# An antibody meets an arginine-rich site on a DUF192 protein

Let's begin with an arginine. It sits on a loop of our target, a DUF192 domain-containing protein from Streptomyces, and both chains of our antibody Fv reach for it. Every structure and binding effect here is a prediction model's presumably reasonable guess, and none is measured.

The target: MPMLTTPETPHPVPLEVARSAQSRRRGLLGRDGIDGALLLSPASAVHTLGMRFPIDVAYLDRTLRVMAVRTMPPGRVGLPRPGARHVLEAEAGAMERWGIRPGVRVGIRDP

The starting antibody: VH: QVQLVQSGAEVKKPGASVKVSCKAFGYTFTDYYMHWVRQAPGQGLEWVGWIDLQNGETNYAQKFQGRVTMTRDTSISTAYMELSRLRSDDTAVYYCARQDDIRPGLDIWGQGTMVTVSS VL: DIQMTQSPSSVSASVGDRVTIACRASESIENNLNWYQQRPGKAPQLLIYAATNLQSGVPSRFSGSGSGTDFTLTINSLQPEDFATYYCQQDGLKTSTFGGGTKLEIK

The two are predicted to dock like this:
């Protein structure tokens, strides 16, 4: 299982990666939460239509640098963000706990 | 087996164009960028550019802007680099090398294609 | 474009030695630096990505350090197969640049 790394967290975070069109459309739909984070790639937009819980969304450029972070309640549609190549999703509040904010570069480490 | 296989050596006259191919095996082609890197005889590595194999977006080193075109055909998992208006200082081995779109680093390289430009 | 300066351009060492190779960027590139090894007649091979991360299958005697503008590749206890040319590479949002290379020769 891949792990998400950040400069500020001492422990890597479990990471799911969605690359197929089907898995990217699915996202976290049908779930009541997530342990860790989900990376959608490629992606530049997010919606929470049909979601059961609020999420934090980080928009990443091709170098995995955070461009913006948003908390999105269920039932919202976000416009595409120019320059975004990936989207990282987690439970609401998680990005702040992990120190994921604009300008930070995250990493992905294989087991 | 993951590998990149490039087209064979080319000999060209100044002013001509060359198109080098790079066929990918053993992995999901569109999960990667393809970089092109050249090396003149006895010299170091020089980055030419990259192509996003998912969407076709390209970025080229300034010195090649206007002379290089990178393309791909996802149906046959093949990337191409075309260099036009060749001159003798374009003589080099041209490598393709992949980058996972979620990780840095050129982790698999092709065998290289020698392009010789001489009058 | 960002310039990458490697030093030294060549180094002579013996099996078992510890060797340090430096790479300097003309402006901060944070940790956007990769290291490659190229044996004569062969394509380069990735050693280190994001300044410090060892690529899968690379021996643990290789390590990378640094951030910002100053980076170091260290090879502990040189082996015969380590005599090669080493390149650093910055890989930014749009473009990339290689250093000039460091040739490691047997003494």
């Amino acid at each position: 299982m891949p792990m998400l790394t950040t400069p500020e967290t001492p422990h890597p975070v479990p990471l799911e990666v969605a690359r197929s069109a089907q898995s990217r459309r699915r996202g976290l739909l049908g779930r009541d939460g997530i342990d860790g984070a989900l990376l959608l790639s490629p992606a530049s937009a997010v919606h929470t239509l049909g979601m059961r819980f609020p999420i934090d969304v980080a928009y990443l450029d091709r170098t995995l640098r955070v461009m913006a972070v948003r908390t999105m309640p269920p039932g919202r549609v976000g416009l595409p963000r120019p320059g975004a190549r990936h989207v990282l999703e987690a439970e609401a509040g998680a990005m702040e706990r992990w120190g994921i904010r604009p300008g930070v570069r995250v990493g992905i480490r294989d087991p | 087996q993951v590998q990149l296989v490039q087209s064979g050596a080319e000999v060209k006259k100044p002013g001509a164009s060359v198109k080098v191919s790079c066929k990918a095996f053993g992995y999901t082609f569109t999960d990667y960028y393809m970089h092109w890197v050249r090396q003149a005889p006895g010299q170091g590595l020089e980055w030419v550019g990259w192509i996003d194999l998912q969407n076709g977006e390209t970025n080229y080193a300034q010195k090649f802007q206007g002379r290089v075109t990178m393309t791909r055909d996802t149906s046959i998992s093949t990337a191409y680099m075309e260099l036009s208006r060749l001159r003798s200082d374009d003589t080099a081995v041209y490598y393709c090398a992949r980058q996972d779109d979620i990780r840095p680093g050129l982790d698999i390289w092709g065998q290289g294609t020698m392009v010789t430009v001489s009058s | 474009d960002i310039q990458m300066t490697q030093s030294p351009s060549s180094v002579s060492a013996s099996v078992g030695d510890r060797v340090t190779i430096a790479c300097r960027a003309s402006e901060s590139i944070e940790n956007n630096l990769n290291w490659y090894q190229q044996r004569p007649g062969k394509a380069p091979q990735l050693l280190i990505y994001a300044a410090t991360n060892l690529q899968s299958g690379v021996p643990s005697r290789f390590s990378g350090s640094g951030s910002g503008t100053d980076f170091t590749l260290t090879i502990n206890s040189l082996q015969p197969e380590d005599f090669a040319t080493y390149y650093c590479q910055q890989d930014g949002l749009k473009t990339s640049t290689f250093g000039g290379g460091t040739k490691l020769e047997i003494k």

Numbering runs sequentially along each chain. Our arginine is target R62, and it lies against heavy-chain Y33 and W50 while pairing with light-chain D91. Target R19 and R85 meet heavy-chain aspartates, and target R65 and R105 face CDR-L1. Each round mutates the best design so far, which we call the template.

## Heavy-chain D to E at position 52, light-chain L to N at position 93

Predicted affinity falls sharply, so we keep the start. There, heavy-chain D52 in CDR-H2 forms a salt bridge with target R85, and light-chain L93 in CDR-L3 rests against target D61 and T63. The variant cannot be placed reliably, so we can only suspect that the longer acid or the polar amide fits badly.

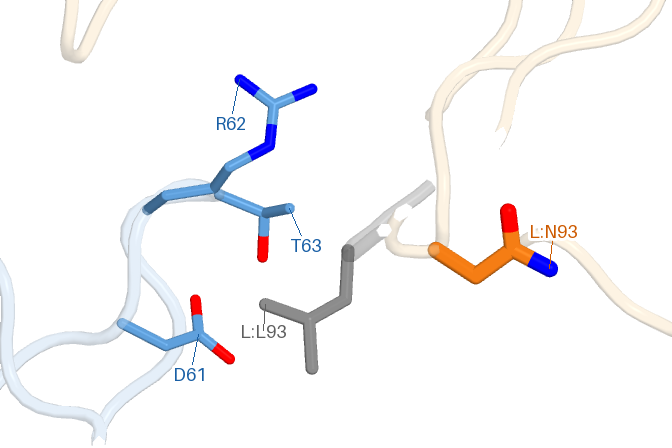
Light-chain L (gray) to N (orange) at position 93, overlaid on the earlier pose, with target D61, R62 and T63 (blue). Here and below, any dashes link polar atoms that lie close in one sampled model; only those that persist from model to model count as bonds in the text.

## Heavy-chain D to Q at position 101, light-chain L to Y at position 93

This pair scores above the start and becomes our template. In CDR-H3, glutamine gives up salt bridges to target R19 and R85 but keeps the backbone hydrogen bond to target H86, while heavy-chain E57 picks up R85. The tyrosine spreads across target D61, R62 and T63. That broader contact may help, though we cannot separate the mutations.

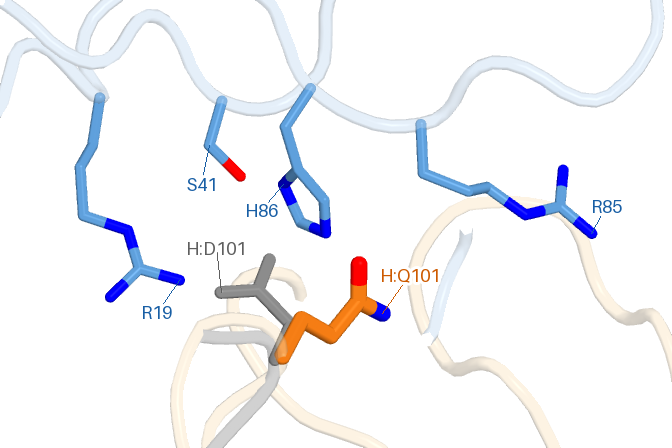
Heavy-chain D to Q at position 101, with target R19, R85 and H86.

## Heavy-chain Y to I at position 33 and I to W at position 102

The result is a far poorer predicted binder, with no trustworthy pose. Isoleucine removes the CDR-H1 ring that lies against target R62. Heavy-chain I102 nestles among target V17, R19, L39 and I108, a largely hydrophobic patch where tryptophan may be too bulky.

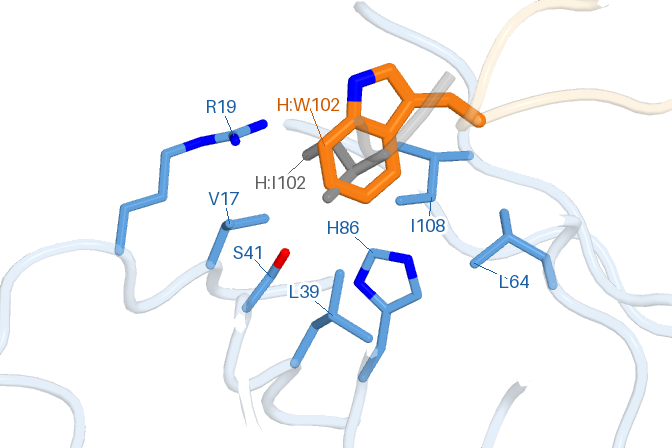
Heavy-chain I to W at position 102, with target V17, L39 and I108.

## Heavy-chain Q to S at position 101, light-chain Y to W at position 49

Computed binding goes up, and we carry both forward. Serine keeps the backbone bond to target H86, which needs no long side chain. The framework tryptophan only grazes target I108. Meanwhile heavy-chain E57 loses target R85 and heavy-chain I102 loses target V17, so the contacts don't explain the gain.

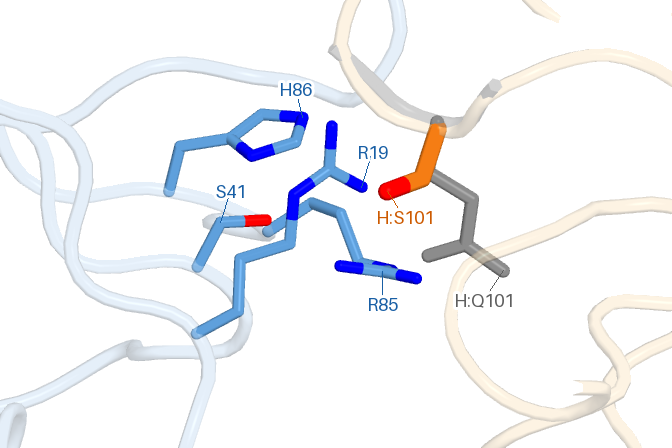
Heavy-chain Q to S at position 101, with target R19, S41 and H86.

## Heavy-chain Y to F at position 33, light-chain D to N at position 91

This variant scores about level with the template, which stays. Phenylalanine still leans on target R62, while asparagine gives up the salt bridge to it. New contacts, including light-chain W49 against target D110, may compensate. We can tentatively infer that the ring matters more than its hydroxyl.

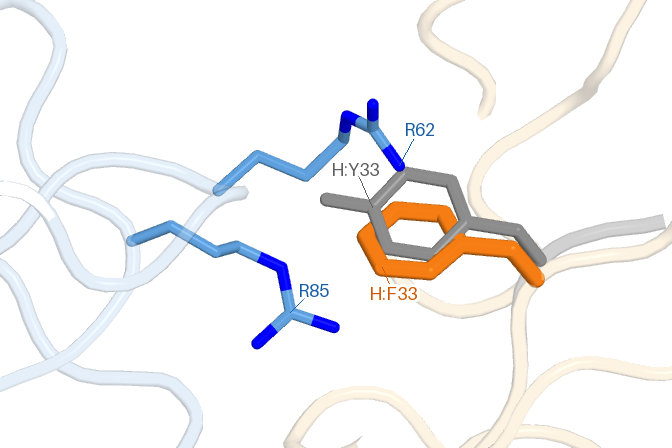
Heavy-chain Y to F at position 33, with target R62 and R85.

## Heavy-chain Y to D at position 33 and I to Y at position 102

The pair badly underperforms in silico, and no dependable complex emerges. An acid near target R62 sounds attractive, but it costs the flat ring that an arginine can lie on. Tyrosine, for its part, may crowd the patch around target L39 and I108.

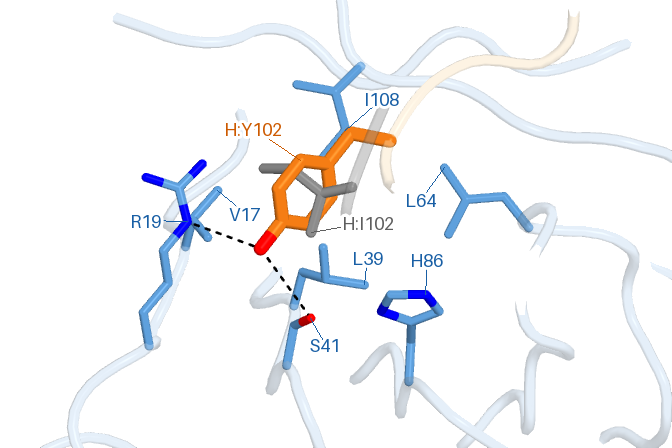
Heavy-chain I to Y at position 102, with target R19, L39 and I108.

## Heavy-chain H to L at position 35 and D to T at position 52

Here predicted affinity drops steeply. In the template, heavy-chain H35 only brushes target R62, whereas heavy-chain D52 pairs with target R85. Threonine cannot supply that charge, and leucine might disturb the support under CDR-H1. Without a credible pose, both remain guesses.

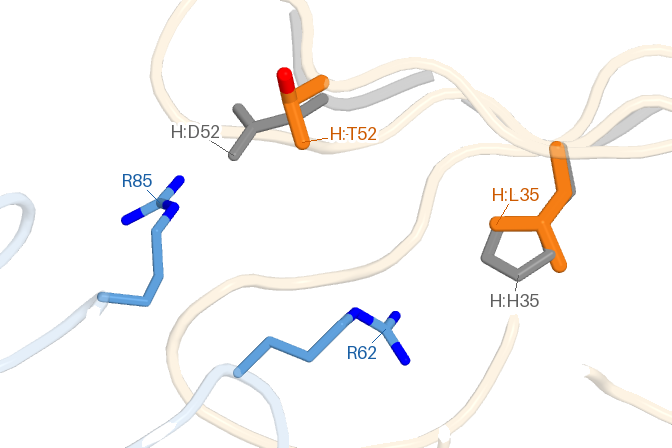
Heavy-chain H to L at position 35 and D to T at position 52, overlaid on the earlier pose, with target R62 and R85.

## Heavy-chain Y to E at position 33, light-chain Y to T at position 93

This design scores far below the template. Glutamate does form a salt bridge with target R62, but both aromatic contacts with that arginine disappear, along with its hydrogen bonds from heavy-chain Q99 and light-chain G92. An added charge apparently cannot make up for that enclosure.

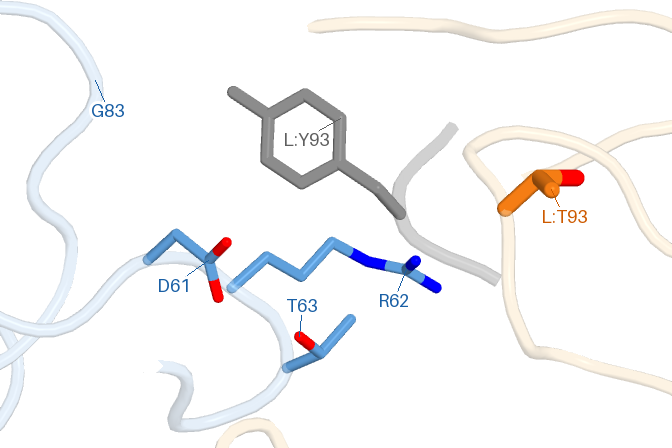
Light-chain Y to T at position 93, with target D61, R62 and T63.

## Heavy-chain S to R at position 101, light-chain N to S at position 32

Computed binding goes down a long way. The new arginine presses against target S41, P42 and H86, and the new serine preserves a hydrogen bond to target R105. However, positive charge near target R19 and R85 is plausibly unwelcome, and CDR-L3 loses part of its hold on target D61 and R62.

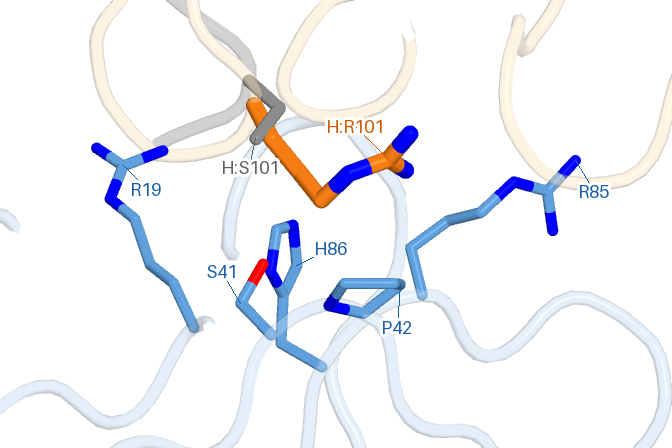
Heavy-chain S to R at position 101, with target S41, P42 and H86.

## Heavy-chain R to N at position 103, light-chain E to D at position 30

We get a much poorer predicted binder, whose placement is uncertain. Both original residues make salt bridges: heavy-chain R103 with target D110, and light-chain E30 with target R65. Asparagine lacks the charge for the first, and aspartate may be too short for the second.

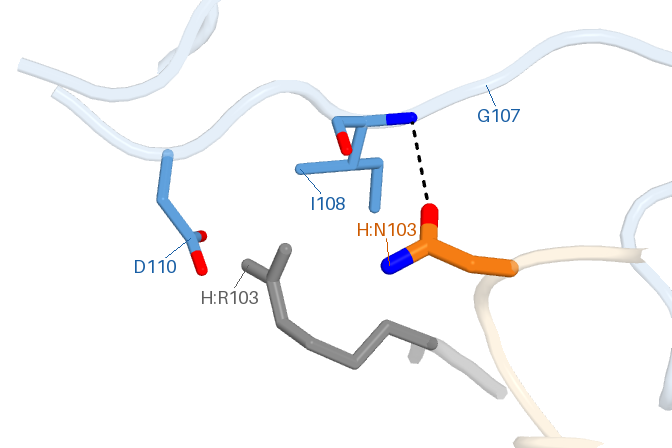
Heavy-chain R to N at position 103, with target G107, I108 and D110.

## Light-chain N to D at position 31 and Y to P at position 93

Predicted affinity rises, giving us a new template. Where asparagine offered a hydrogen bond to target R105, aspartate forms salt bridges with both R65 and R105. Its light-chain neighbours E30 and N32 also gain contacts with target R65. Proline only skims the target loop that tyrosine covered. The charge pairing may outweigh that loss, or proline may usefully stiffen CDR-L3.

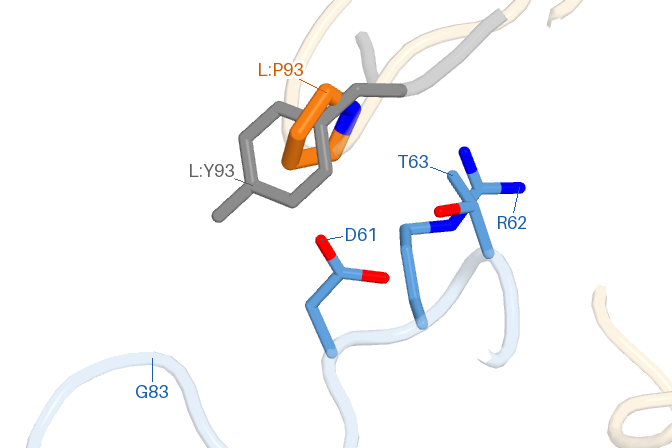
Light-chain Y to P at position 93, with target D61, R62 and T63.

## Heavy-chain Y to H at position 33 and S to G at position 101

These mutations score well below the template, a large loss. There, the tyrosine lies on target R62 and hydrogen-bonds to target R85; the smaller histidine hardly reaches either. Glycine keeps the backbone bond to target H86 but lacks the hydroxyl with which serine now engages target R19.

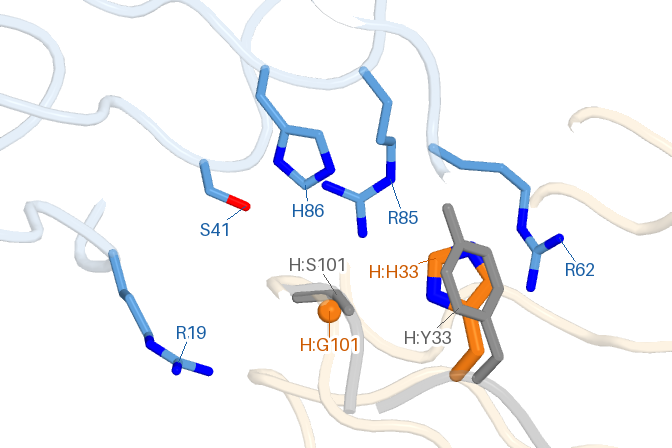
Heavy-chain Y to H at position 33 and S to G at position 101, with target R19, R62, R85 and H86.

## Heavy-chain Q to Y at position 54, light-chain P to A at position 93

The variant underperforms in silico. Tyrosine sits against target P42 as glutamine does, and alanine, like proline, makes little contact. The cost may lie elsewhere, since heavy-chain S101 loses its bond to target R19 and light-chain D31 its bridge to target R65.

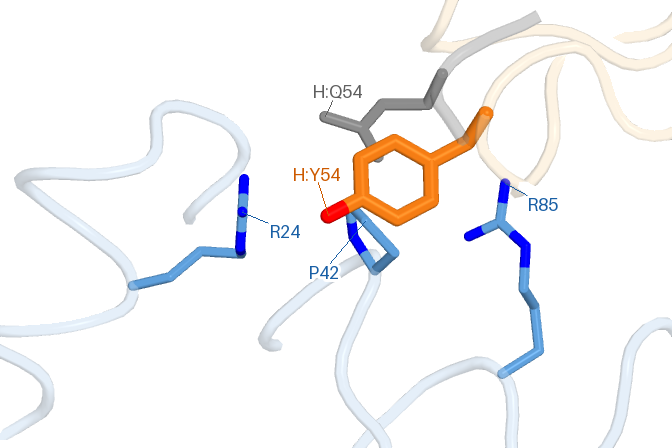
Heavy-chain Q to Y at position 54, with target R24, P42 and R85.

## Heavy-chain S to G at position 101, light-chain D to E at position 91

A large fall in predicted affinity follows. Glutamate keeps the salt bridge to target R62, but glycine loses the hydrogen bonds to target R19 and H86, and light-chain D31 no longer pairs with target R65. Glycine may loosen CDR-H3, or the longer acid may displace the light chain.

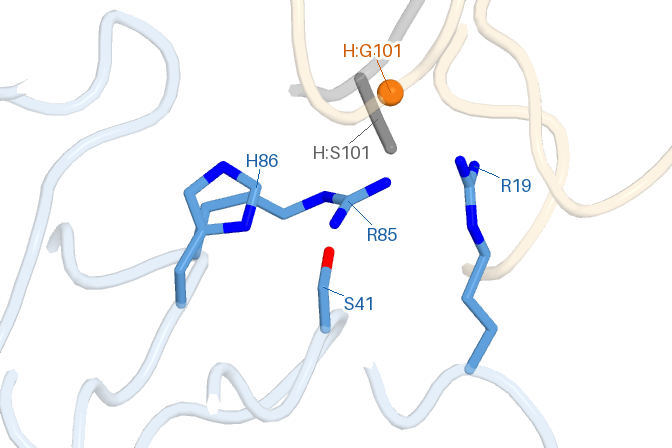
Heavy-chain S to G at position 101, with target R19, S41 and H86.

## Heavy-chain Y to W at position 33 and D to Q at position 100

Computed binding plunges, leaving no reliable pose to inspect. Glutamine removes the charge that pairs heavy-chain D100 with target R19. Tryptophan remains aromatic, but it may fit awkwardly between target R62 and R85.

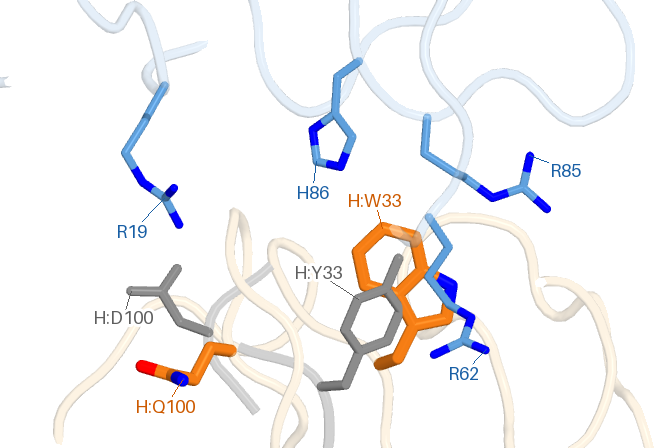
Heavy-chain Y to W at position 33 and D to Q at position 100, with target R19, R62 and R85.

## Light-chain D to N at position 31 and G to Y at position 92

This one is a poorer predicted binder. Tyrosine trades glycine's backbone bond to target R62 for a hydrogen bond to target R65 and contact with R105. Asparagine surrenders the salt bridges to both of those latter arginines. That fits a preference for an acid at light-chain position 31, without isolating it.

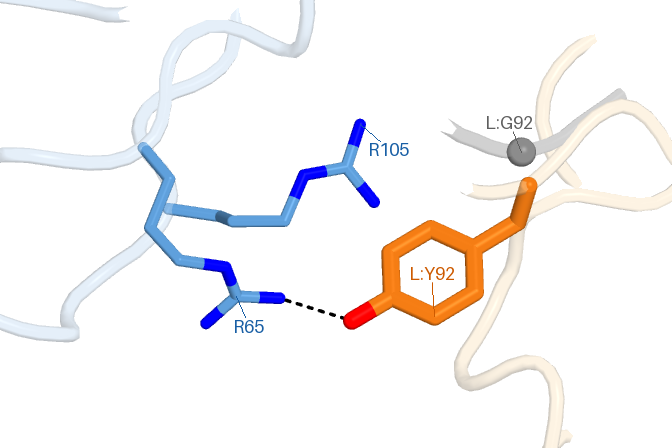
Light-chain G to Y at position 92, with the old binder overlaid on the new pose beside target R65 and R105.

## Heavy-chain Y to W at position 33, light-chain A to S at position 50

In silico, the pair underperforms by a wide margin. Tryptophan touches target R62 and R85 but loses tyrosine's hydrogen bond to R85. Serine in CDR-L2, like alanine, scarcely meets target R105. CDR-L1 also loses contacts with target T63 and R65, perhaps because the larger ring shifts the fit.

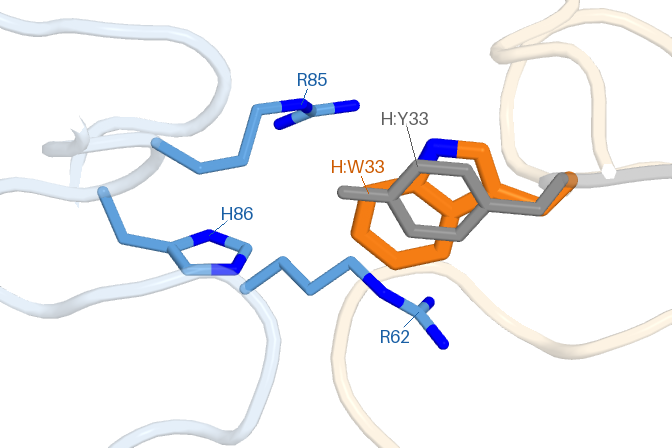
Heavy-chain Y to W at position 33, with target R62, R85 and H86.

## Heavy-chain Y to Q at position 33, light-chain D to R at position 91

Predicted affinity falls heavily, and the template stands. We have no convincing pose, but the chemistry suggests a reason: target R62 loses an aromatic partner, and the acid it paired with becomes a positive charge.

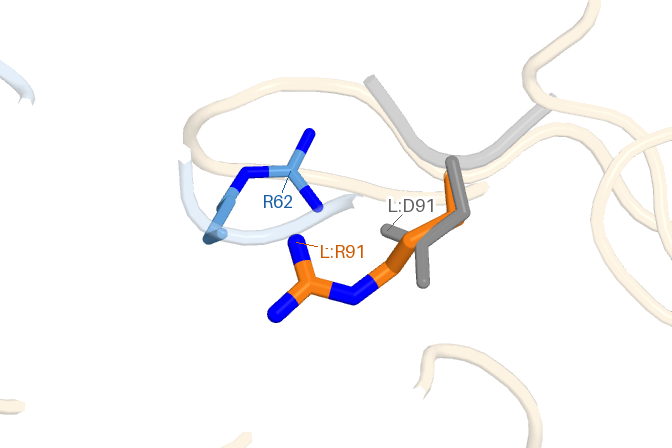
Light-chain D to R at position 91, with target R62.

## What this target wants

Our best design is the template from round eleven, which scores far above the start. It carries heavy-chain D to S at position 101, plus light-chain N to D at position 31, Y to W at position 49 and L to P at position 93.

Its sequence: VH: QVQLVQSGAEVKKPGASVKVSCKAFGYTFTDYYMHWVRQAPGQGLEWVGWIDLQNGETNYAQKFQGRVTMTRDTSISTAYMELSRLRSDDTAVYYCARQDSIRPGLDIWGQGTMVTVSS VL: DIQMTQSPSSVSASVGDRVTIACRASESIEDNLNWYQQRPGKAPQLLIWAATNLQSGVPSRFSGSGSGTDFTLTINSLQPEDFATYYCQQDGPKTSTFGGGTKLEIK

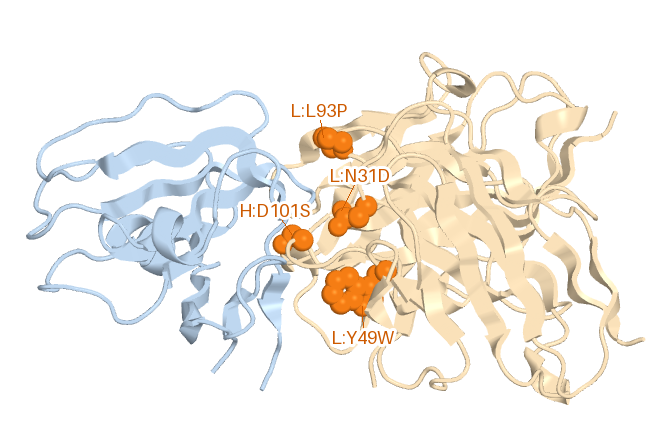
The final complex, target pale blue and binder pale orange, with side chains that differ from the start as orange spheres.

So what should you take away? The predictions favor well-placed acids facing the target's arginines: heavy-chain D31 and D100 for R19, heavy-chain D52 for R85, and light-chain E30 and D31 around R65 and R105, supported by light-chain N32. Light-chain D91 pairs with target R62, although a variant with asparagine there holds level.

They also favor rings against target R62, from heavy-chain W50 and a tyrosine or phenylalanine at heavy-chain position 33. In CDR-H3, they prefer a small, polar serine at position 101, bonding to target R19 and H86, and an aliphatic isoleucine at position 102, against target I108. Light-chain G92 supplies a backbone bond to target R62, while the neighbouring proline is accepted with little contact.

The modelled results argue against the other replacements tried at heavy-chain position 33, large aromatics at heavy-chain 102, glycine or arginine at heavy-chain 101, and lengthening, shortening or reversing the charge of paired acids. Every round changes two residues, so treat each of these preferences as an inference.